# Nanobody substitutions at the NapD interface

The target is the chaperone NapD from Alphaproteobacteria.

Target sequence: MGGTVVSITGLIIHTAPKNAASVQQAVEALEGTEVHKVTHDGRMIVTVDNEDDGKATQTFDAFRSIAGVLSTSLVYTHFEDDYGVGEHQS

Starting nanobody, numbered sequentially along the chain: EVQLVESGGGQVETGGSLRLSCQASGSISSLTQVAWFRQRPGKEREFVATILIEFDFTTYGSSVKGRFTISRDNAKSTVYLQMNSLKPEDTAVYYCYAYSEYYSSWGQGTQVTVSS

Co-folded model of the target and the binder:
């Protein structure tokens, strides 16, 4: 997964469905994170937008420490640095 | 390990359209993601589009957003890249990429040439 891309990193976070809401809240509390989609079976797509590779790594480690997280998987996903997708957040 | 075969490349005029196909040797439903990358002449391979399979979630590189669409057909074990409003700058070899948590695979590539 290495590369020269700017710090736009995607993950799939897996939880048990009963924990999805609490995990989502904990993820969203971390700086530079955004939850894009949550499935009924407790999986969610999360992006981390950090300019600093060290901060991004700390954020990834923090995801693994959230109560209810079963696993995380890194994936390629690409948003522009200015977050052009999902402008209607509510 | 899945093997990927790209097809659908060719020559097209500026403003034209092409649809690329990436056929997998096995089911794509078990993959984490499938993506398209391209390598333009004299350039490094660059990201074009991805689909996260279980989520049906797509993202695109900035130079192609609004013009290209990635989609899939599980029954045919195929991922598509619809390329509209093509420009000479889109001339490249296009590669399909598949990822599951423990391994990745690349296709051999298909040439797209956009003439002015």
């Amino acid at each position: 997964m290495g590369g020269t891309v700017v710090s736009i990193t995607g993950l799939i976070i897996h939880t048990a469905p009963k924990n999805a809401a609490s995990v989502q809240q904990a993820v969203e509390a971390l700086e530079g994170t955004e939850v894009h989609k949550v499935t009924h079976d407790g999986r969610m797509i999360v992006t981390v937008d950090n300019e600093d590779d060290g901060k991004a790594t700390q954020t990834f480690d923090a995801f693994r420490s959230i109560a209810g997280v079963l696993s995380t998987s890194l994936v390629y996903t690409h948003f522009e640095d200015d977050y052009g997708v999902g402008e209607h957040q509510s | 390990e899945v093997q990927l075969v790209e097809s659908g490349g060719g020559q097209v005029e500026t403003g034209g359209s092409l649809r690329l196909s990436c056929q997998a040797s096995g089911s794509i439903s078990s993959l984490t993601q499938v993506a398209w990358f391209r390598q333009r002449p004299g350039k490094e391979r660059e990201f074009v589009a991805t689909i996260l399979i279980e989520f049906d979630f797509t993202t695109y590189g900035s130079s192609v957003k609004g013009r290209f669409t990635i989609s899939r057909d599980n029954a045919k074990s195929t991922v598509y890249l619809q390329m509209n409003s093509l420009k000479p700058e889109d001339t490249a070899v296009y590669y399909c990429y598949a990822y599951s948590e423990y391994y990745s695979s690349w296709g051999q590539g298909t040439q797209v040439t956009v003439s002015s």

All structures and outcomes here are computational predictions, not assay measurements.

## The surface around target Y76

Trial 1 makes the binder substitutions T59G and Y97F. In CDR2, T59 hydrogen-bonds to target T77 and the H78 backbone and touches F79, while Y97 in CDR3 rests against target Y76. Binding-wise, the variant is predicted to be impaired, and the starting design is kept. The variant cannot be placed reliably on the target. Both substitutions remove a hydroxyl, but only that of T59 has identified hydrogen bonds, making it the likelier loss.

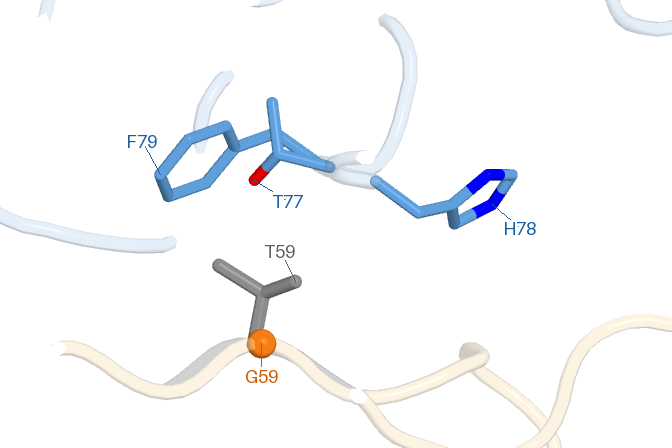
T59G beside target T77, H78 and F79, with the old side chain in gray, the new one in orange and target residues in blue. Only one of the repeated predictions is pictured each time, with dashes for its possible hydrogen bonds; the discussion ignores those that don't recur across predictions.

Trial 2 introduces Q33Y and S104N. In CDR1, Q33 touches target Y76 and hydrogen-bonds to its backbone, whereas S104 in CDR3 has no persistent contact. Against the starting design, the pair raises predicted affinity and becomes the best design so far. Y33 spans target V75, Y76 and H78, and N104 makes no lasting contact, so the broad aromatic ring is the more plausible cause.

The binder also shifts. Its framework gains contacts from F37 to target H78, from E46 to the target D81 backbone, and between the backbones of F47 and target F79. In CDR2, L52 loses target I45, F57 loses target F79, and T59 loses its bond to target T77.

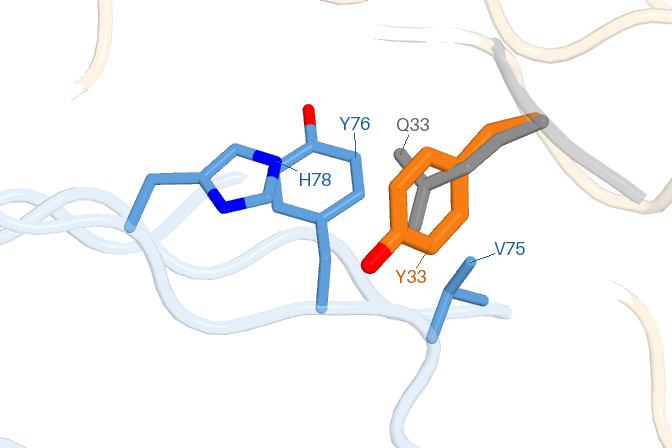
Q33Y with target V75, Y76 and H78.

Trial 3 makes L52I and F57V in CDR2. L52 touches target Y76, and F57 lies against target H36, I45 and T47. The predicted verdict on binding is a large improvement, and both substitutions are carried forward. I52 now reaches target V75 as well as Y76, while V57 keeps H36 and I45 but gives up T47. Compact, β-branched side chains may fit more closely against the target's strands, although the two effects are not separated.

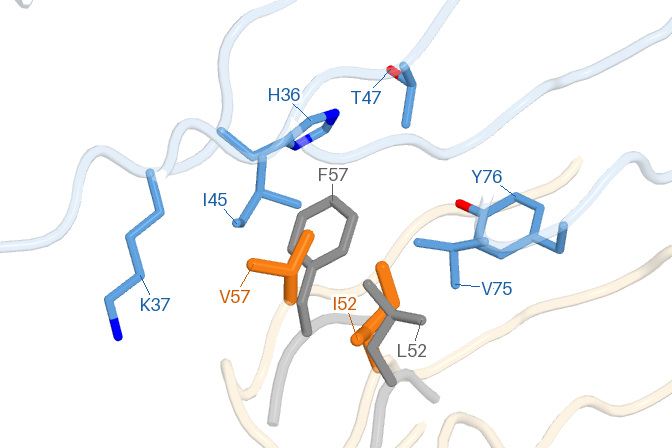
F57V and L52I among target H36, K37, I45, T47, V75 and Y76.

Trial 4 combines Y33M with T59L. Y33 covers target V75, Y76 and H78, and T59 now touches target I8 and hydrogen-bonds to Y76. Predicted binding is severely impaired, and the trial 3 design stays. No dependable binding orientation emerges. Methionine lacks a flat ring and leucine cannot form the side-chain hydrogen bond, so either could be responsible.

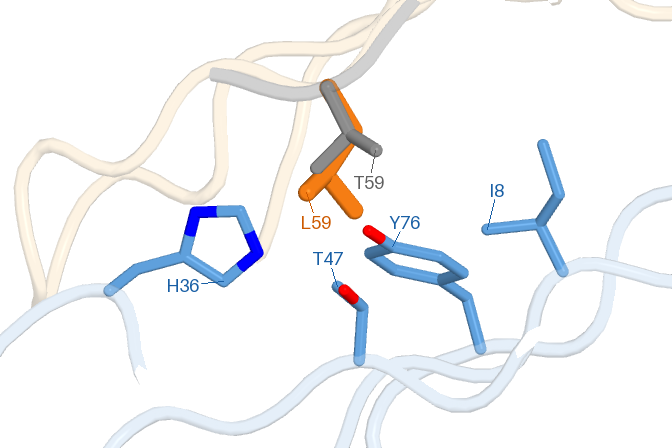
T59L near target I8, H36, T47 and Y76.

## The CDR2 tip and neighboring positions

Trial 5 tests V34I and E54Q. V34 in CDR1 has no regular contact with the target, and E54 in CDR2 forms a salt bridge with target R43. Relative to the best design so far, the pair sharply lowers computed affinity and is discarded. The variant's position on the target is uncertain. Glutamine keeps the shape of glutamate but not its charge, which suggests that the salt bridge matters, though the larger I34 could also disturb the nanobody's core.

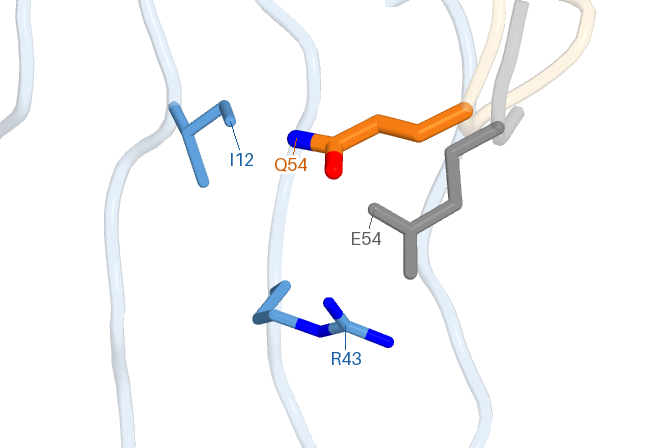
E54Q with target I12 and R43.

Trial 6 pairs Y33L with F55L. Y33 lies across target V75, Y76 and H78, and F55 in CDR2 sits among target I12, T39, R43 and I45. The predicted verdict is much worse binding, so neither is retained. The modelled complex is unreliable. Both positions remain hydrophobic, which suggests that at least one needs the size or flatness of a ring.

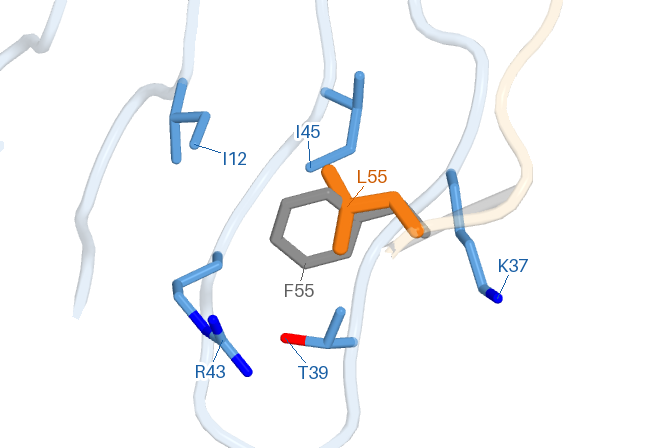
F55L among target I12, K37, T39, R43 and I45.

Trial 7 makes A35R and F55M. A35 in CDR1 only grazes target H78, while F55 occupies the patch around target I12 and I45. Binding-wise, this variant is expected to be strongly impaired and is dropped. It has no well-defined placement. Arginine may be too bulky for the space alanine occupies, and flexible methionine may fill the patch less well than phenylalanine.

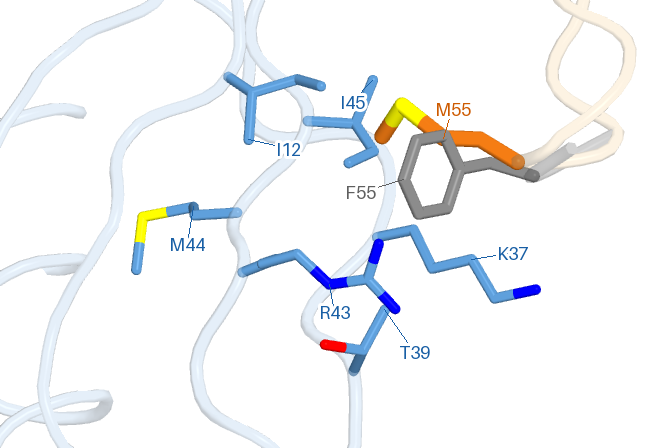
F55M with target I12, K37, T39, R43, M44 and I45.

Trial 8 introduces Y33F and T59V. Y33 contacts target V75, Y76 and H78, and T59 contacts target I8 and hydrogen-bonds to Y76. With the best design so far as the baseline, modelled affinity falls steeply, and the pair is rejected. No trustworthy arrangement of the two chains is found. Each substitution roughly preserves shape while removing a hydroxyl. The T59 hydrogen bond is the clearer casualty, but a role for the Y33 hydroxyl is not excluded.

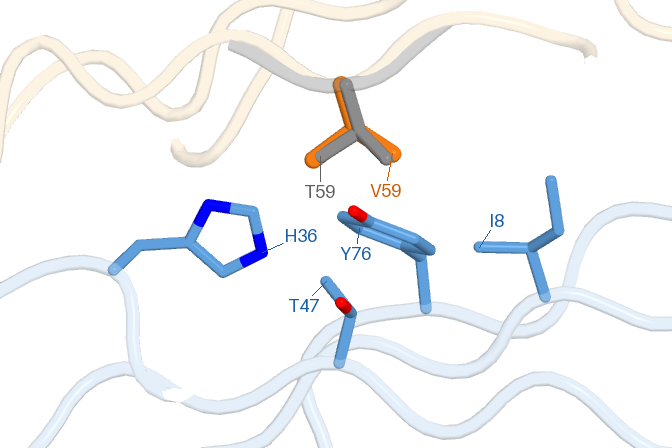
T59V beside target I8, H36, T47 and Y76.

Trial 9 makes F55P and T58I in CDR2. F55 contacts target I12, T39, R43 and I45, and T58 lightly brushes target H36. Binding is predicted to worsen greatly, and neither substitution is kept. The binding geometry is unresolved. Proline removes the aromatic ring and constrains the backbone, which probably matters more than the change at the peripheral position 58.

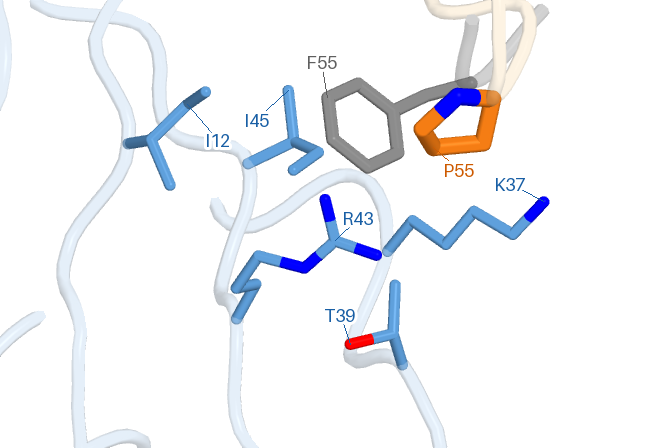
F55P near target I12, K37, T39, R43 and I45.

Trial 10 combines E54W with F55Q. E54 pairs with the charge of target R43, and F55 lies against that arginine and target I12, T39 and I45. The variant's computed binding is heavily impaired, so it is set aside. It cannot be positioned with any certainty. The salt bridge is no longer possible and a polar amide replaces the hydrophobic ring. An aromatic residue one position earlier apparently does not compensate.

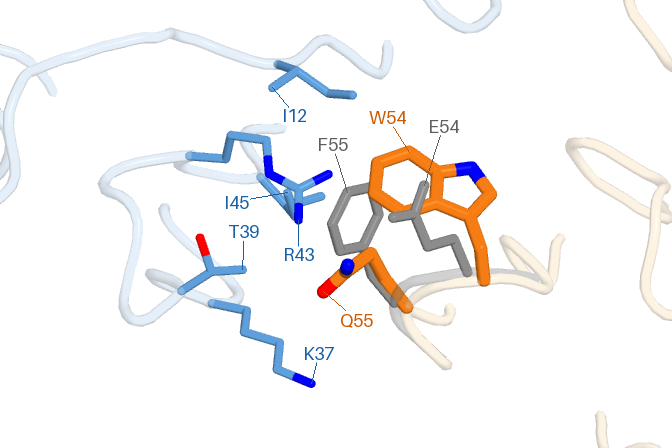
F55Q and E54W with target I12, K37, T39, R43 and I45.

## The CDR2 flanks, CDR1 and CDR3

Trial 11 tests T50S and T59G in CDR2. T50 rests against target Y76 and H78, and T59 touches target I8 and hydrogen-bonds to Y76. The pair greatly lowers predicted affinity, leaving the trial 3 design in place. The prediction does not settle on a credible complex. Serine drops a methyl group and glycine drops the entire side chain, likely weakening both packing and hydrogen bonding around target Y76.

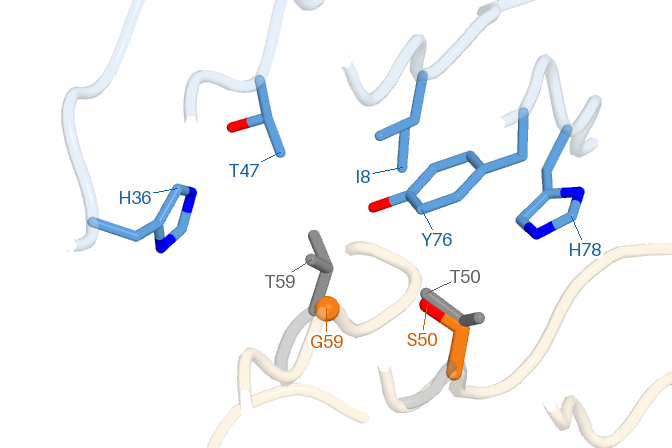
T59G and T50S with target I8, H36, T47, Y76 and H78.

Trial 12 introduces T32I and Y99K. T32 in CDR1 makes marginal contact with target V75, and Y99 in CDR3 has no consistent contact. The predicted verdict is improved binding, and this becomes the best design so far. I32 still only skims target V75, and K99 does not engage the target, although binder T59 gains a contact with target T47. The contacts at the substituted positions do not explain the gain.

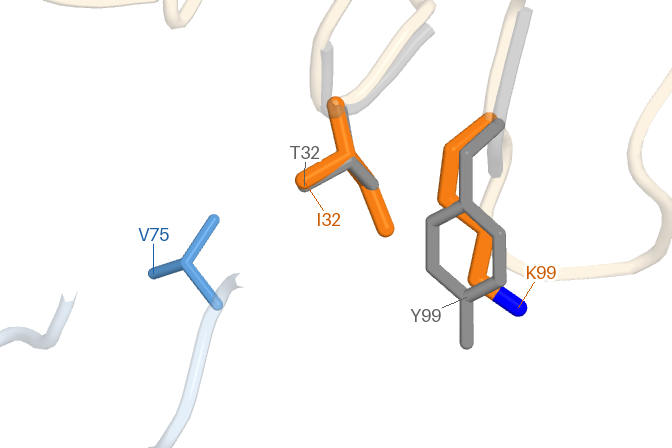
T32I and Y99K, with target V75.

Trial 13 makes I32V and T59S. I32 is at the fringe of target V75, and T59 touches target I8 and T47 and hydrogen-bonds to Y76. Binding-wise, the variant is predicted to be essentially unchanged, and the trial 12 design is kept. V32 remains marginal, and S59 preserves the hydrogen bond while losing I8 and T47. Contacts from framework R38, R40 and E46 to target Y83 also disappear. Serine is tolerated where variants with glycine, leucine or valine fare badly, which suggests that the hydroxyl matters more than the methyl at position 59.

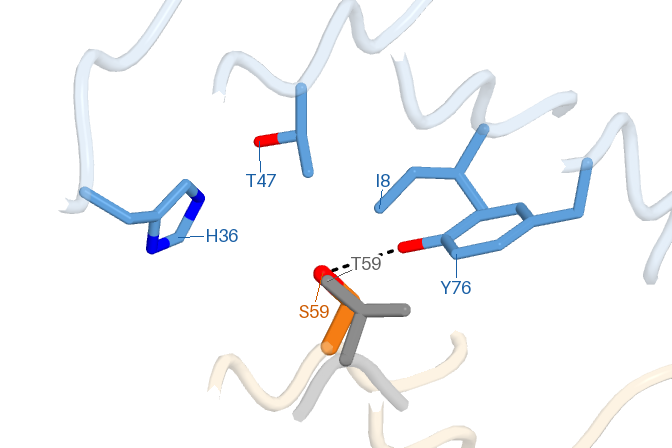
T59S near target I8, H36, T47 and Y76.

## Contacts around target R43 and Y76

Trial 14 pairs E54K with F55L. E54 forms the salt bridge to target R43, and F55 contacts target I12, T39, R43 and I45, with a backbone hydrogen bond to K37. Against the best design so far, expected affinity drops sharply, and both substitutions are discarded. The variant lacks a convincing binding mode. Lysine would place a positive charge beside the target's arginine, and leucine offers less surface than the ring it replaces.

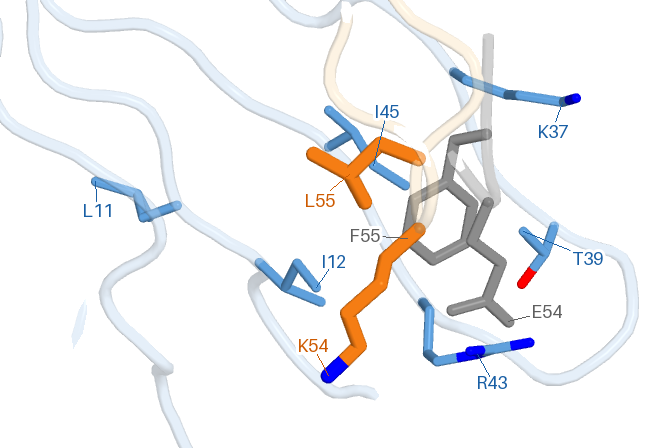
F55L and E54K with target L11, I12, K37, T39, R43 and I45.

Trial 15 tests Y33R and I52P. Both original residues touch target V75 and Y76, and Y33 also reaches H78. Binding is computed to be far worse, and the pair is not adopted. Where the variant would sit is unclear. Arginine brings charge to a largely hydrophobic and aromatic surface, while proline may distort CDR2.

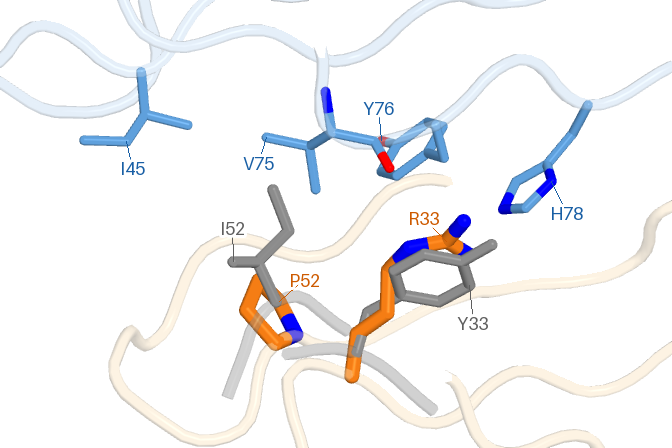
Y33R and I52P beside target I45, V75, Y76 and H78.

Trial 16 makes T50L and F55T. T50 contacts target Y76 and H78, and F55 covers the patch around target I12 and I45 and bonds through its backbone to K37. Predicted binding is again severely impaired, and the variant is dropped. No reliable interface is obtained. Leucine may crowd the target's two rings, and threonine is probably too small to cover the patch.

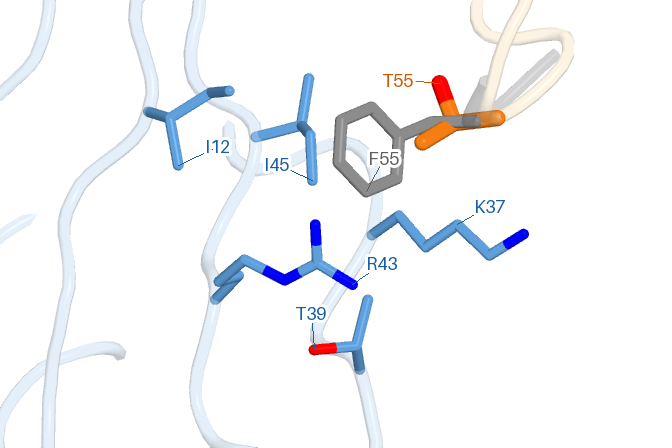
F55T among target I12, K37, T39, R43 and I45.

## What the predictions favor against NapD

The best design overall comes from trial 12 and carries T32I, Q33Y, L52I, F57V, Y99K and S104N. Its interface is modelled with confidence, and its predicted binding is far better than that of the starting design.

Final sequence: EVQLVESGGGQVETGGSLRLSCQASGSISSLIYVAWFRQRPGKEREFVATIIIEFDVTTYGSSVKGRFTISRDNAKSTVYLQMNSLKPEDTAVYYCYAKSEYYNSWGQGTQVTVSS

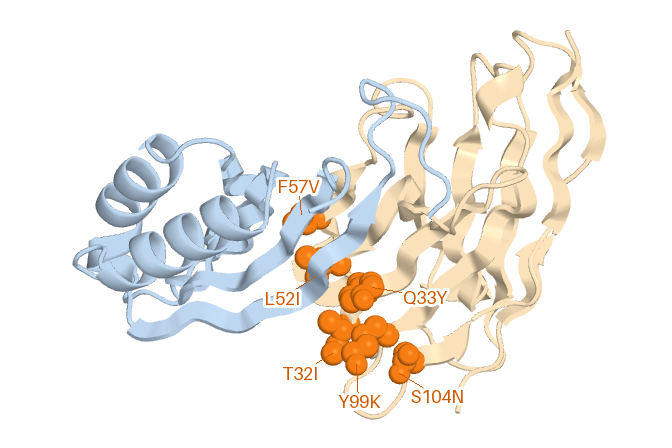
The final complex, with the target in pale blue, the binder in pale orange and side chains that differ from the start as orange spheres.

The predictions favor two aromatic anchors on the binder: Y33 across target V75, Y76 and H78, and F55 among target I12, T39, R43 and I45. They also favor an acidic residue at 54 facing target R43, and threonine or serine at 59 to hydrogen-bond with target Y76. Compact, branched side chains complete the packing, with T50 against target Y76 and H78, I52 against V75 and Y76, and V57 against H36 and I45.

The binder's framework extends the interface. F37 and F47 meet target H78, and the F47 backbone pairs with target F79. Polar R38, R40, E46, S62 and S63 engage target E80, D81 and Y83, although some of the Y83 contacts appear dispensable.

Every trial changes two positions, so individual preferences remain inferences. With that limit, the predictions argue against replacing the rings at 33 and 55 with nonaromatic residues, neutralizing or reversing the charge at 54, removing the hydroxyl at 59, placing a bulky residue at 35, or putting proline at 52 or 55.